The target was endoribonuclease YbeY from [Eubacterium] brachy.

Target sequence: MIRIITNIEVAQDKKAFQNFDIDGEIKNKMDAIVEEALIQEGVAVEIIQSKHIELELSFSMVTEDCIRRINEEFRNVDKVTDVLSFPQYEDIDEVRTEIKKTMQNGWSNENVNEASCAFKVPIFIGDVIICYDVIKKQAEEFGHSLEREFLYLFTHSVCHLLGHDHMEEEEKIHMRKKEESIMNVIDVSRKL

Starting minibinder sequence: SKEAREAIKERFYEAAKEIFLELAKEAKKAGLSAEAIVSSRHILDGDGKVRELILSATFEFKAQ

A model of the two together, with the target as the first chain:
Amino acid sequence: MIRIITNIEVAQDKKAFQNFDIDGEIKNKMDAIVEEALIQEGVAVEIIQSKHIELELSFSMVTEDCIRRINEEFRNVDKVTDVLSFPQYEDIDEVRTEIKKTMQNGWSNENVNEASCAFKVPIFIGDVIICYDVIKKQAEEFGHSLEREFLYLFTHSVCHLLGHDHMEEEEKIHMRKKEESIMNVIDVSRKL
Amino acid sequence: SKEAREAIKERFYEAAKEIFLELAKEAKKAGLSAEAIVSSRHILDGDGKVRELILSATFEFKAQ
Repeated sequence: MIRIITNIEVAQDKKAFQNFDIDGEIKNKMDAIVEEALIQEGVAVEIIQSKHIELELSFSMVTEDCIRRINEEFRNVDKVTDVLSFPQYEDIDEVRTEIKKTMQNGWSNENVNEASCAFKVPIFIGDVIICYDVIKKQAEEFGHSLEREFLYLFTHSVCHLLGHDHMEEEEKIHMRKKEESIMNVIDVSRKL
Repeated sequence: SKEAREAIKERFYEAAKEIFLELAKEAKKAGLSAEAIVSSRHILDGDGKVRELILSATFEFKAQ
């Protein structure tokens, strides 16, 4: 089961973010993006849909001042950016290793006859932080909806959390194909 | 080191599991459901080195 821990921190304008918390539809698309990214990395659908295996990420929507401070504190870059992501694992092989440990170490539900006892070891894959003001400007510049710009950046960030680096040209091309494939899956279920 | 952090994490999980199993037995006698959530995460610096290791265990017991 995918669990996105959503945090909306707005230092200047809380009203700008209200639709992201309430819409439910955006949340469902975010969940679908994470699920599809894991499927494309070869994680079995049964594991992703299991009630006893929880993959978590933290998502934050922040202001320019906030993301600049985070970028400075953790990256030593005093600049605004559209997105920051902080992986917990170096690559997908480490994520698979943690899934396997959870399956072996987690005590899931009624081993005998009670659904009332569980020992869960959720797998935290990292943090995604997106700057609202930047994505709003980018959506206007590119002629996209705010939702489309957000979902693209979120997809890009999820791929990075799973170990898709942009170090070599071949890896960049492979990552872009995965991002496009994920977005196409979302579009087929929606008219975005 | 990575090996040291993994050893601490594994020792924590084993200890949490032992404590939880004992408490879950008492909870069952009292008609309470029991759930443990045991997690780890780390915080990296700008060079990708681990700055902090955070371990947590939450035990919840609820009337049914």

None of these binders was made or assayed; all structures and binding effects are predictions.

## Design 1: Lys9His/Ala16Pro

The starting binder was the first baseline. In its helix, Lys9 formed a salt bridge with target Glu98, and Ala16 grazed target Phe119. Following Lys9His/Ala16Pro, the binder was predicted to bind far more weakly. No reliable pose emerged. Histidine is mostly uncharged and proline disrupts helices, so either could have been responsible.

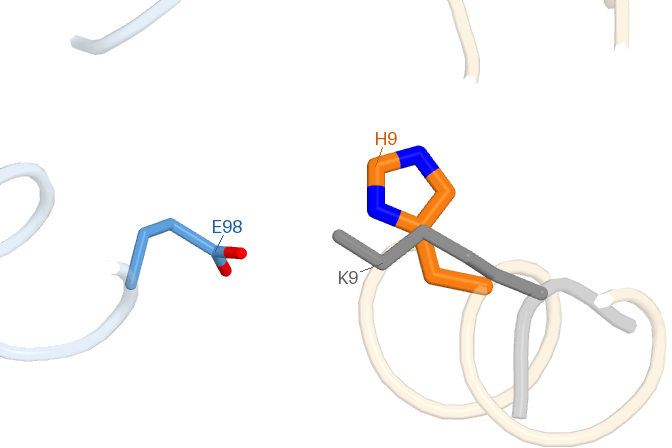
Lys9His near target Glu98, overlaid on the baseline pose, with the old side chain gray, the new one orange and target residues blue. In every panel, a dashed line is a polar contact in that particular model; the text counts only contacts that most of the models share.

## Design 2: Ala36Glu/Leu44Arg

In the binder's first strand, Ala36 made backbone hydrogen bonds with target Ala118 and Lys120 and rested against Phe119. Leu44 lightly touched target Phe74 and Pro87. The Ala36Glu/Leu44Arg variant performed far worse than the baseline in the prediction. Its placement was uncertain, perhaps because both substitutions brought charge to nonpolar surfaces.

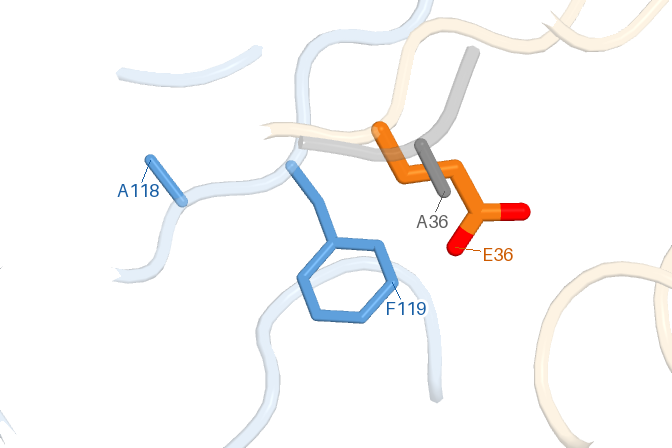
Ala36Glu beside target Ala118 and Phe119.

## Design 3: Glu35Ser/Val38Lys

On the same binder strand, Glu35 formed a salt bridge with target Lys120, while Val38 hydrogen-bonded to that residue's backbone and lay against Phe119. Adding Glu35Ser/Val38Lys was expected to make binding much weaker. The complex could not be modelled reliably. Losing the ion pair and placing a charge beside an aromatic ring were both plausible causes.

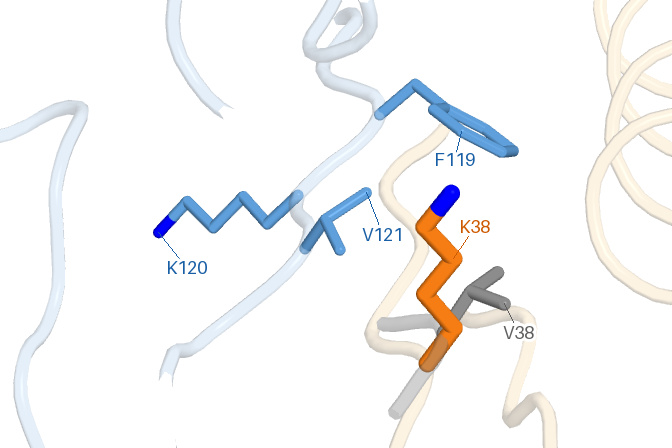
Val38Lys overlaid on the baseline pose, with target Phe119, Lys120 and Val121.

## Design 4: Tyr13Ile/Ile37Thr

Binder Tyr13, in the helix, contacted target Val121, and Ile37, in the first strand, contacted target Pro122. The computed outcome of Tyr13Ile/Ile37Thr was a more stable complex. Ile13 reached Phe119 as well as Val121, and Thr37 kept the Pro122 contact. The branched aliphatic side chain at position 13 may have fitted the hydrophobic patch better, although neither substitution was tried alone. This design became the baseline.

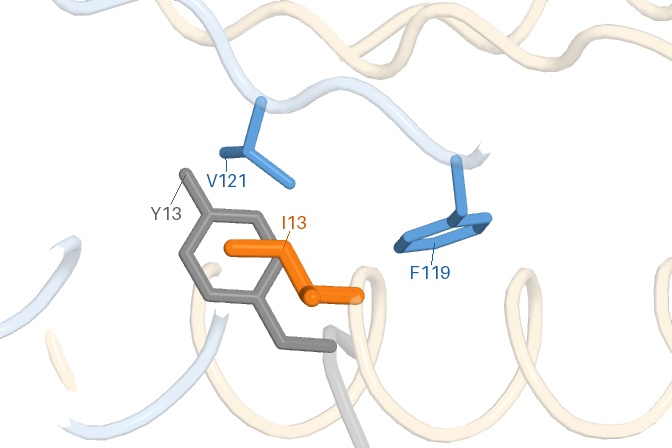
Tyr13Ile with target Phe119 and Val121.

## Design 5: Val38Lys/Arg41Lys

Binder Val38 lay against target Phe119. Farther along the strand, Arg41 met target Phe124 and formed a salt bridge with Asp127. Predicted binding strength for Val38Lys/Arg41Lys was far below the baseline's. No dependable pose was found. A second failure involving Val38Lys suggested that the site needed a nonpolar side chain, though losing arginine's flat guanidinium group could also have mattered.

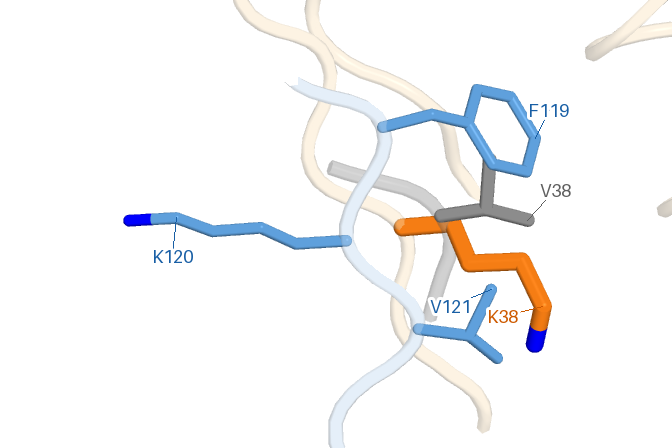
Val38Lys near target Phe119, Lys120 and Val121, superimposed on the baseline pose.

## Design 6: Ala24Ser/His42Tyr

Ala24 of the binder helix brushed target Cys117, while His42 of the first strand lay against target Gln88 and hydrogen-bonded with it. Per the model, Ala24Ser/His42Tyr probably raised affinity. Ser24 sat more firmly against Cys117, and Tyr42 kept only a backbone hydrogen bond to Gln88. Binder Ile43 lost target Phe74, but target Trp107 gained contacts with binder Glu10 and Ile13 and a hydrogen bond with Glu14. Better seating of the helix may have explained the gain. Both substitutions joined the baseline.

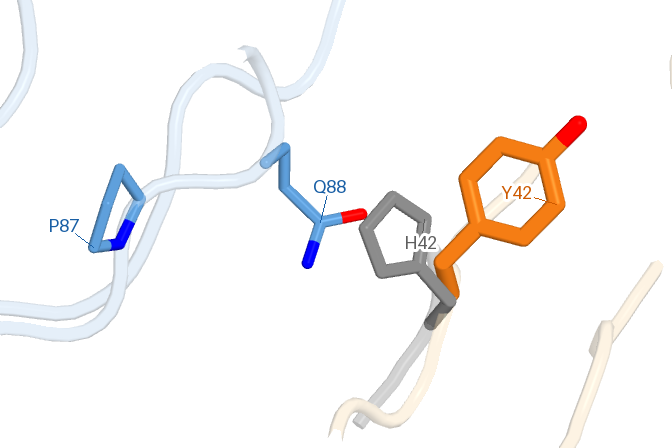
His42Tyr with target Pro87 and Gln88.

## Design 7: Ala36Phe/Gly46Val

Binder Ala36 paired with the target strand beside Phe119, and Gly46, in a loop, skimmed target Phe74. With Ala36Phe/Gly46Val, the binder was predicted to bind more weakly. Phe36 preserved the strand pairing, and Val46 made a backbone hydrogen bond with Phe74 and touched target Arg75. Despite other new contacts, binder Glu10 and Ile13 lost target Trp107, and Glu10 lost its salt bridge to target Lys101. The added bulk may have nudged the helix aside.

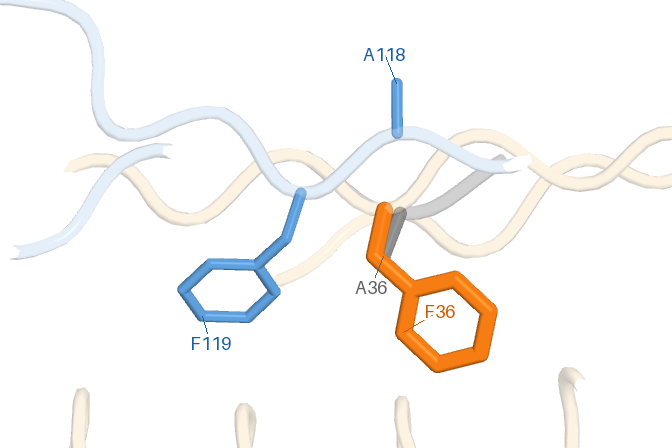
Ala36Phe beside target Ala118 and Phe119.

## Design 8: Glu35Gln/Val38Phe

In the binder's first strand, Glu35 paired with the charge of target Lys120, and Val38 contacted target Phe119. Against the target, Glu35Gln/Val38Phe was computed to perform far worse than the baseline. No credible binding mode remained. Phenylalanine is nonpolar, so size may have mattered at position 38 as well, but the charge at position 35 was removed at the same time.

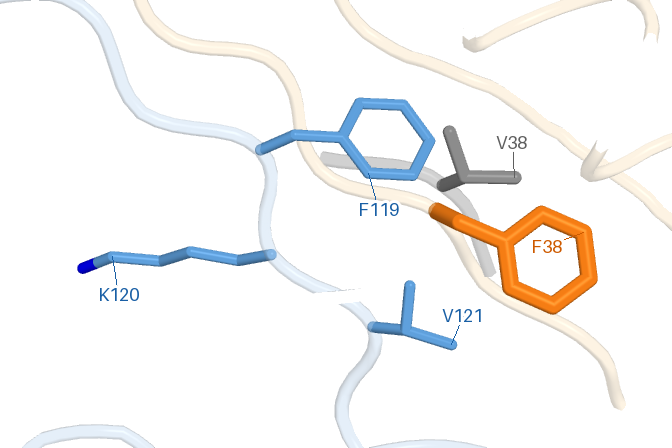
Val38Phe with target Phe119, Lys120 and Val121.

## Design 9: Ser33Pro/Tyr42Arg

Near opposite ends of that binder strand, Ser33 touched target Ser116 and Tyr42 bonded through its backbone to target Gln88. Adding Ser33Pro/Tyr42Arg was expected to make little difference to binding. Pro33 scarcely reached Ser116, while Arg42 kept the backbone bond, lay along Gln88 and hydrogen-bonded to its main chain. Position 42 seemed tolerant, perhaps because its persistent bond needed no particular side chain. The baseline was retained.

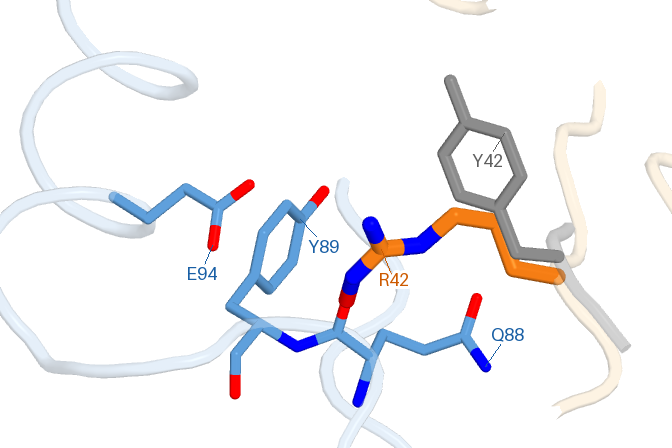
Tyr42Arg with target Gln88, Tyr89 and Glu94.

## Design 10: Ile13Val/Ala36Lys

Ile13 of the binder helix contacted target Trp107, Phe119 and Val121, and Ala36 met Phe119 from the strand. In the calculation, Ile13Val/Ala36Lys greatly destabilized the complex. The binder could not be placed with confidence. Like glutamate earlier, lysine probably suited the nonpolar site at position 36 poorly, and the shorter valine may have loosened the helix contacts.

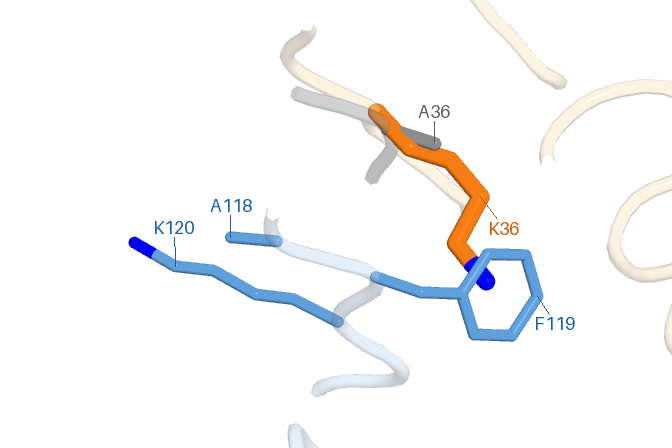
Ala36Lys overlaid on the baseline pose, with target Ala118, Phe119 and Lys120.

## Design 11: Glu6His/Val38Phe

Glu6 of the binder helix formed a salt bridge with target Lys101 but lay near the like charge of Glu98. Binder Val38 adjoined target Phe119. Modelled binding for Glu6His/Val38Phe seemed far weaker than for the baseline. The pose was unresolved. Val38Phe had now failed alongside different substitutions, pointing to crowding near Phe119 and leaving the effect of His6 unknown.

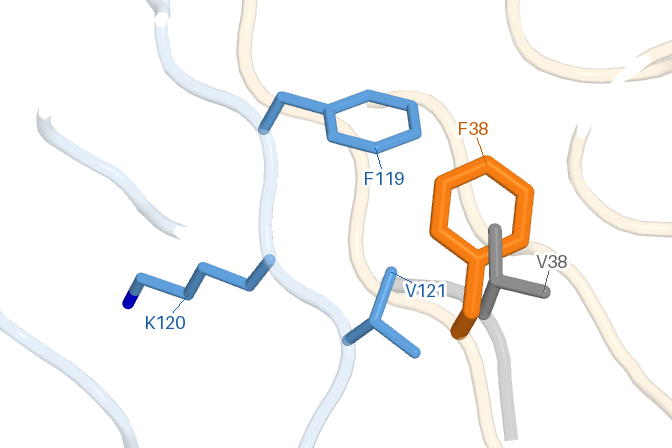
Val38Phe near target Phe119, Lys120 and Val121.

## Design 12: Lys28Glu/Ser40Ile

Lys28, late in the binder helix, formed a salt bridge with target Glu114, and Ser40, in the first strand, grazed target Phe124. According to the model, Lys28Glu/Ser40Ile probably lowered affinity sharply. Glu28 now faced a like charge, and Ile40 made only marginal contact with target Val121 and Phe124. Target Trp107 traded binder Glu10, Ile13 and Glu14 for Phe20 and Leu21. Repulsion from Glu114 may have disturbed this target loop.

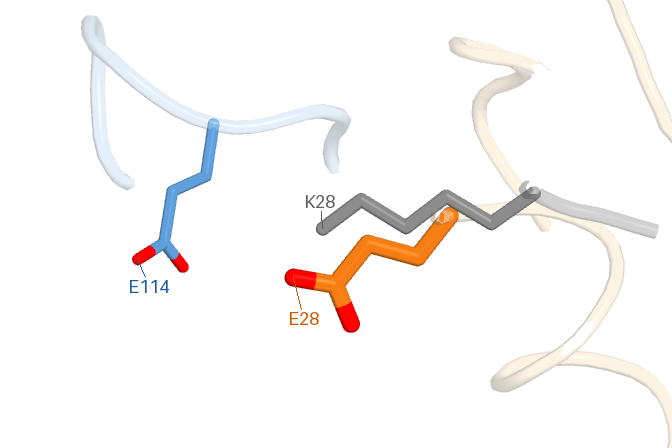
Lys28Glu beside target Glu114.

## Design 13: Lys9Arg/Arg41Ala

Binder Lys9 linked the helix to target Glu98 by a salt bridge, and Arg41 extended from the strand onto target Phe124. Following Lys9Arg/Arg41Ala, predicted binding was far weaker. No trustworthy complex was obtained. Because Arg9 conserved the charge, truncating Arg41 seemed the likelier cause, though the effects were not separated.

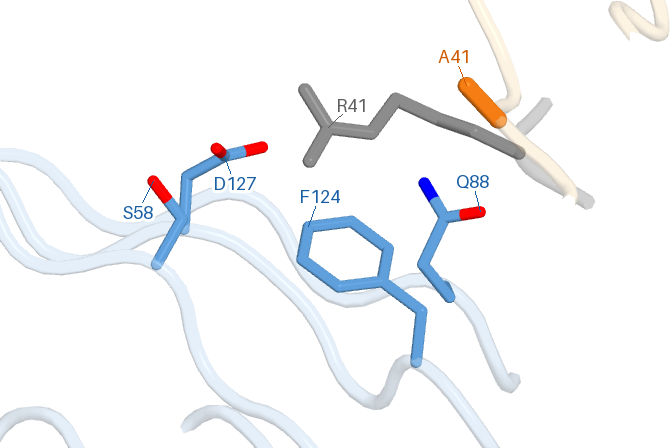
Arg41Ala overlaid on the baseline pose, with target Ser58, Gln88, Phe124 and Asp127.

## Design 14: Phe20Tyr/Ser33Asp

Phe20 of the binder helix rested on target Ala118 and Phe119, and Ser33 of the strand touched target Ser116. The Phe20Tyr/Ser33Asp variant was predicted to perform worse than the baseline. The binder shifted: Tyr20 contacted target Met1 and Ile2 and hydrogen-bonded to the Met1 backbone, while Asp33 found no lasting partner. Binder Ala34 lost its backbone bonds to target Ser116 and Ala118. The added hydroxyl may have been unwelcome at the original nonpolar site, or aspartate may have weakened the strand.

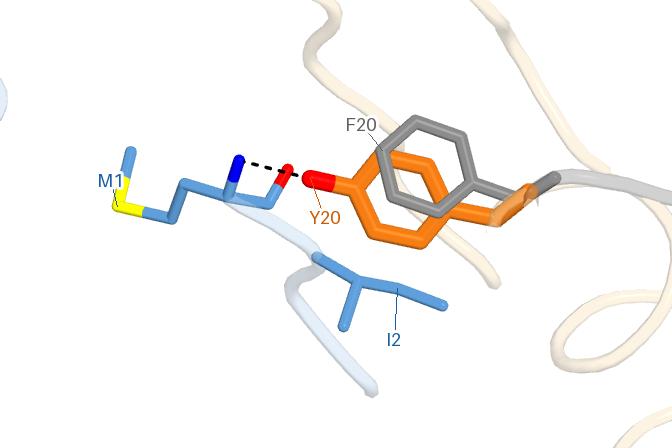
Phe20Tyr with target Met1 and Ile2, the previous binder overlaid on the variant's pose.

## Design 15: Ser39Arg/Leu44Phe

In the binder's first strand, Ser39 had no persistent target contact, and Leu44 brushed target Phe74 and Pro87. Adding Ser39Arg/Leu44Phe was expected to tighten binding. Arg39 formed a salt bridge with target Glu56, and binder Arg41 regained one with target Asp127. Phe44 only skimmed Phe74, Pro87 and Gln88, so the ion pairs were the likelier source of the gain. Both substitutions were kept.

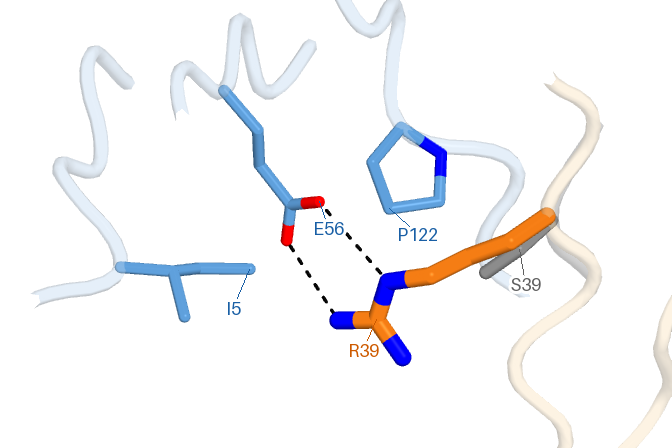
Ser39Arg with target Ile5, Glu56 and Pro122.

## What the predictions favored

Design 15 was the best overall and was predicted to bind far better than the starting binder. It carried Tyr13Ile/Ala24Ser/Ile37Thr/Ser39Arg/His42Tyr/Leu44Phe.

Final sequence: SKEAREAIKERFIEAAKEIFLELSKEAKKAGLSAEATVRSRYIFDGDGKVRELILSATFEFKAQ

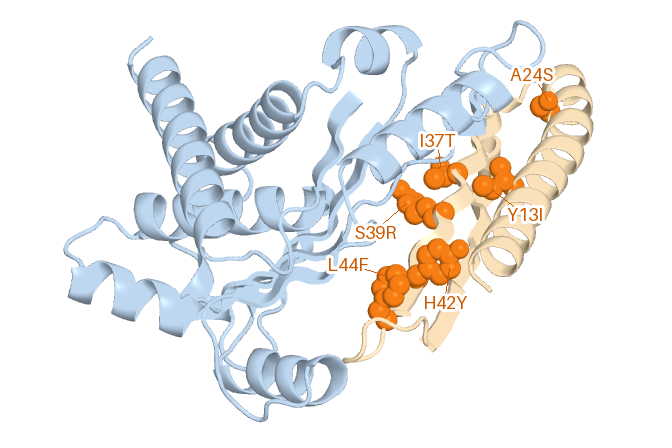
The final complex, with the target pale blue, the binder pale orange and side chains that differ from the start as orange spheres.

The predictions favored a binder strand paired through Ala34, Ala36 and Val38 with the target backbone at Ala118 and Lys120. Around target Phe119 they favored nonpolar binder side chains: small at position 36, compact and branched at 13 and 38, and phenylalanine at 20. Binder Glu10, Ile13 and Glu14 engaged target Trp107, and Ser24 met target Cys117 and Asn113.

Complementary charges surrounded this core: binder Lys9 with target Glu98, Glu35 with Lys120, Arg39 with Glu56, and Arg41 with Asp127. Binder position 42 accepted varied side chains.

Because substitutions came in pairs, individual preferences remained inferences. The predictions argued against charge or bulk at binder positions 36 and 38, replacing Arg41 or Phe20, an acid facing target Glu114, and proline within the helix.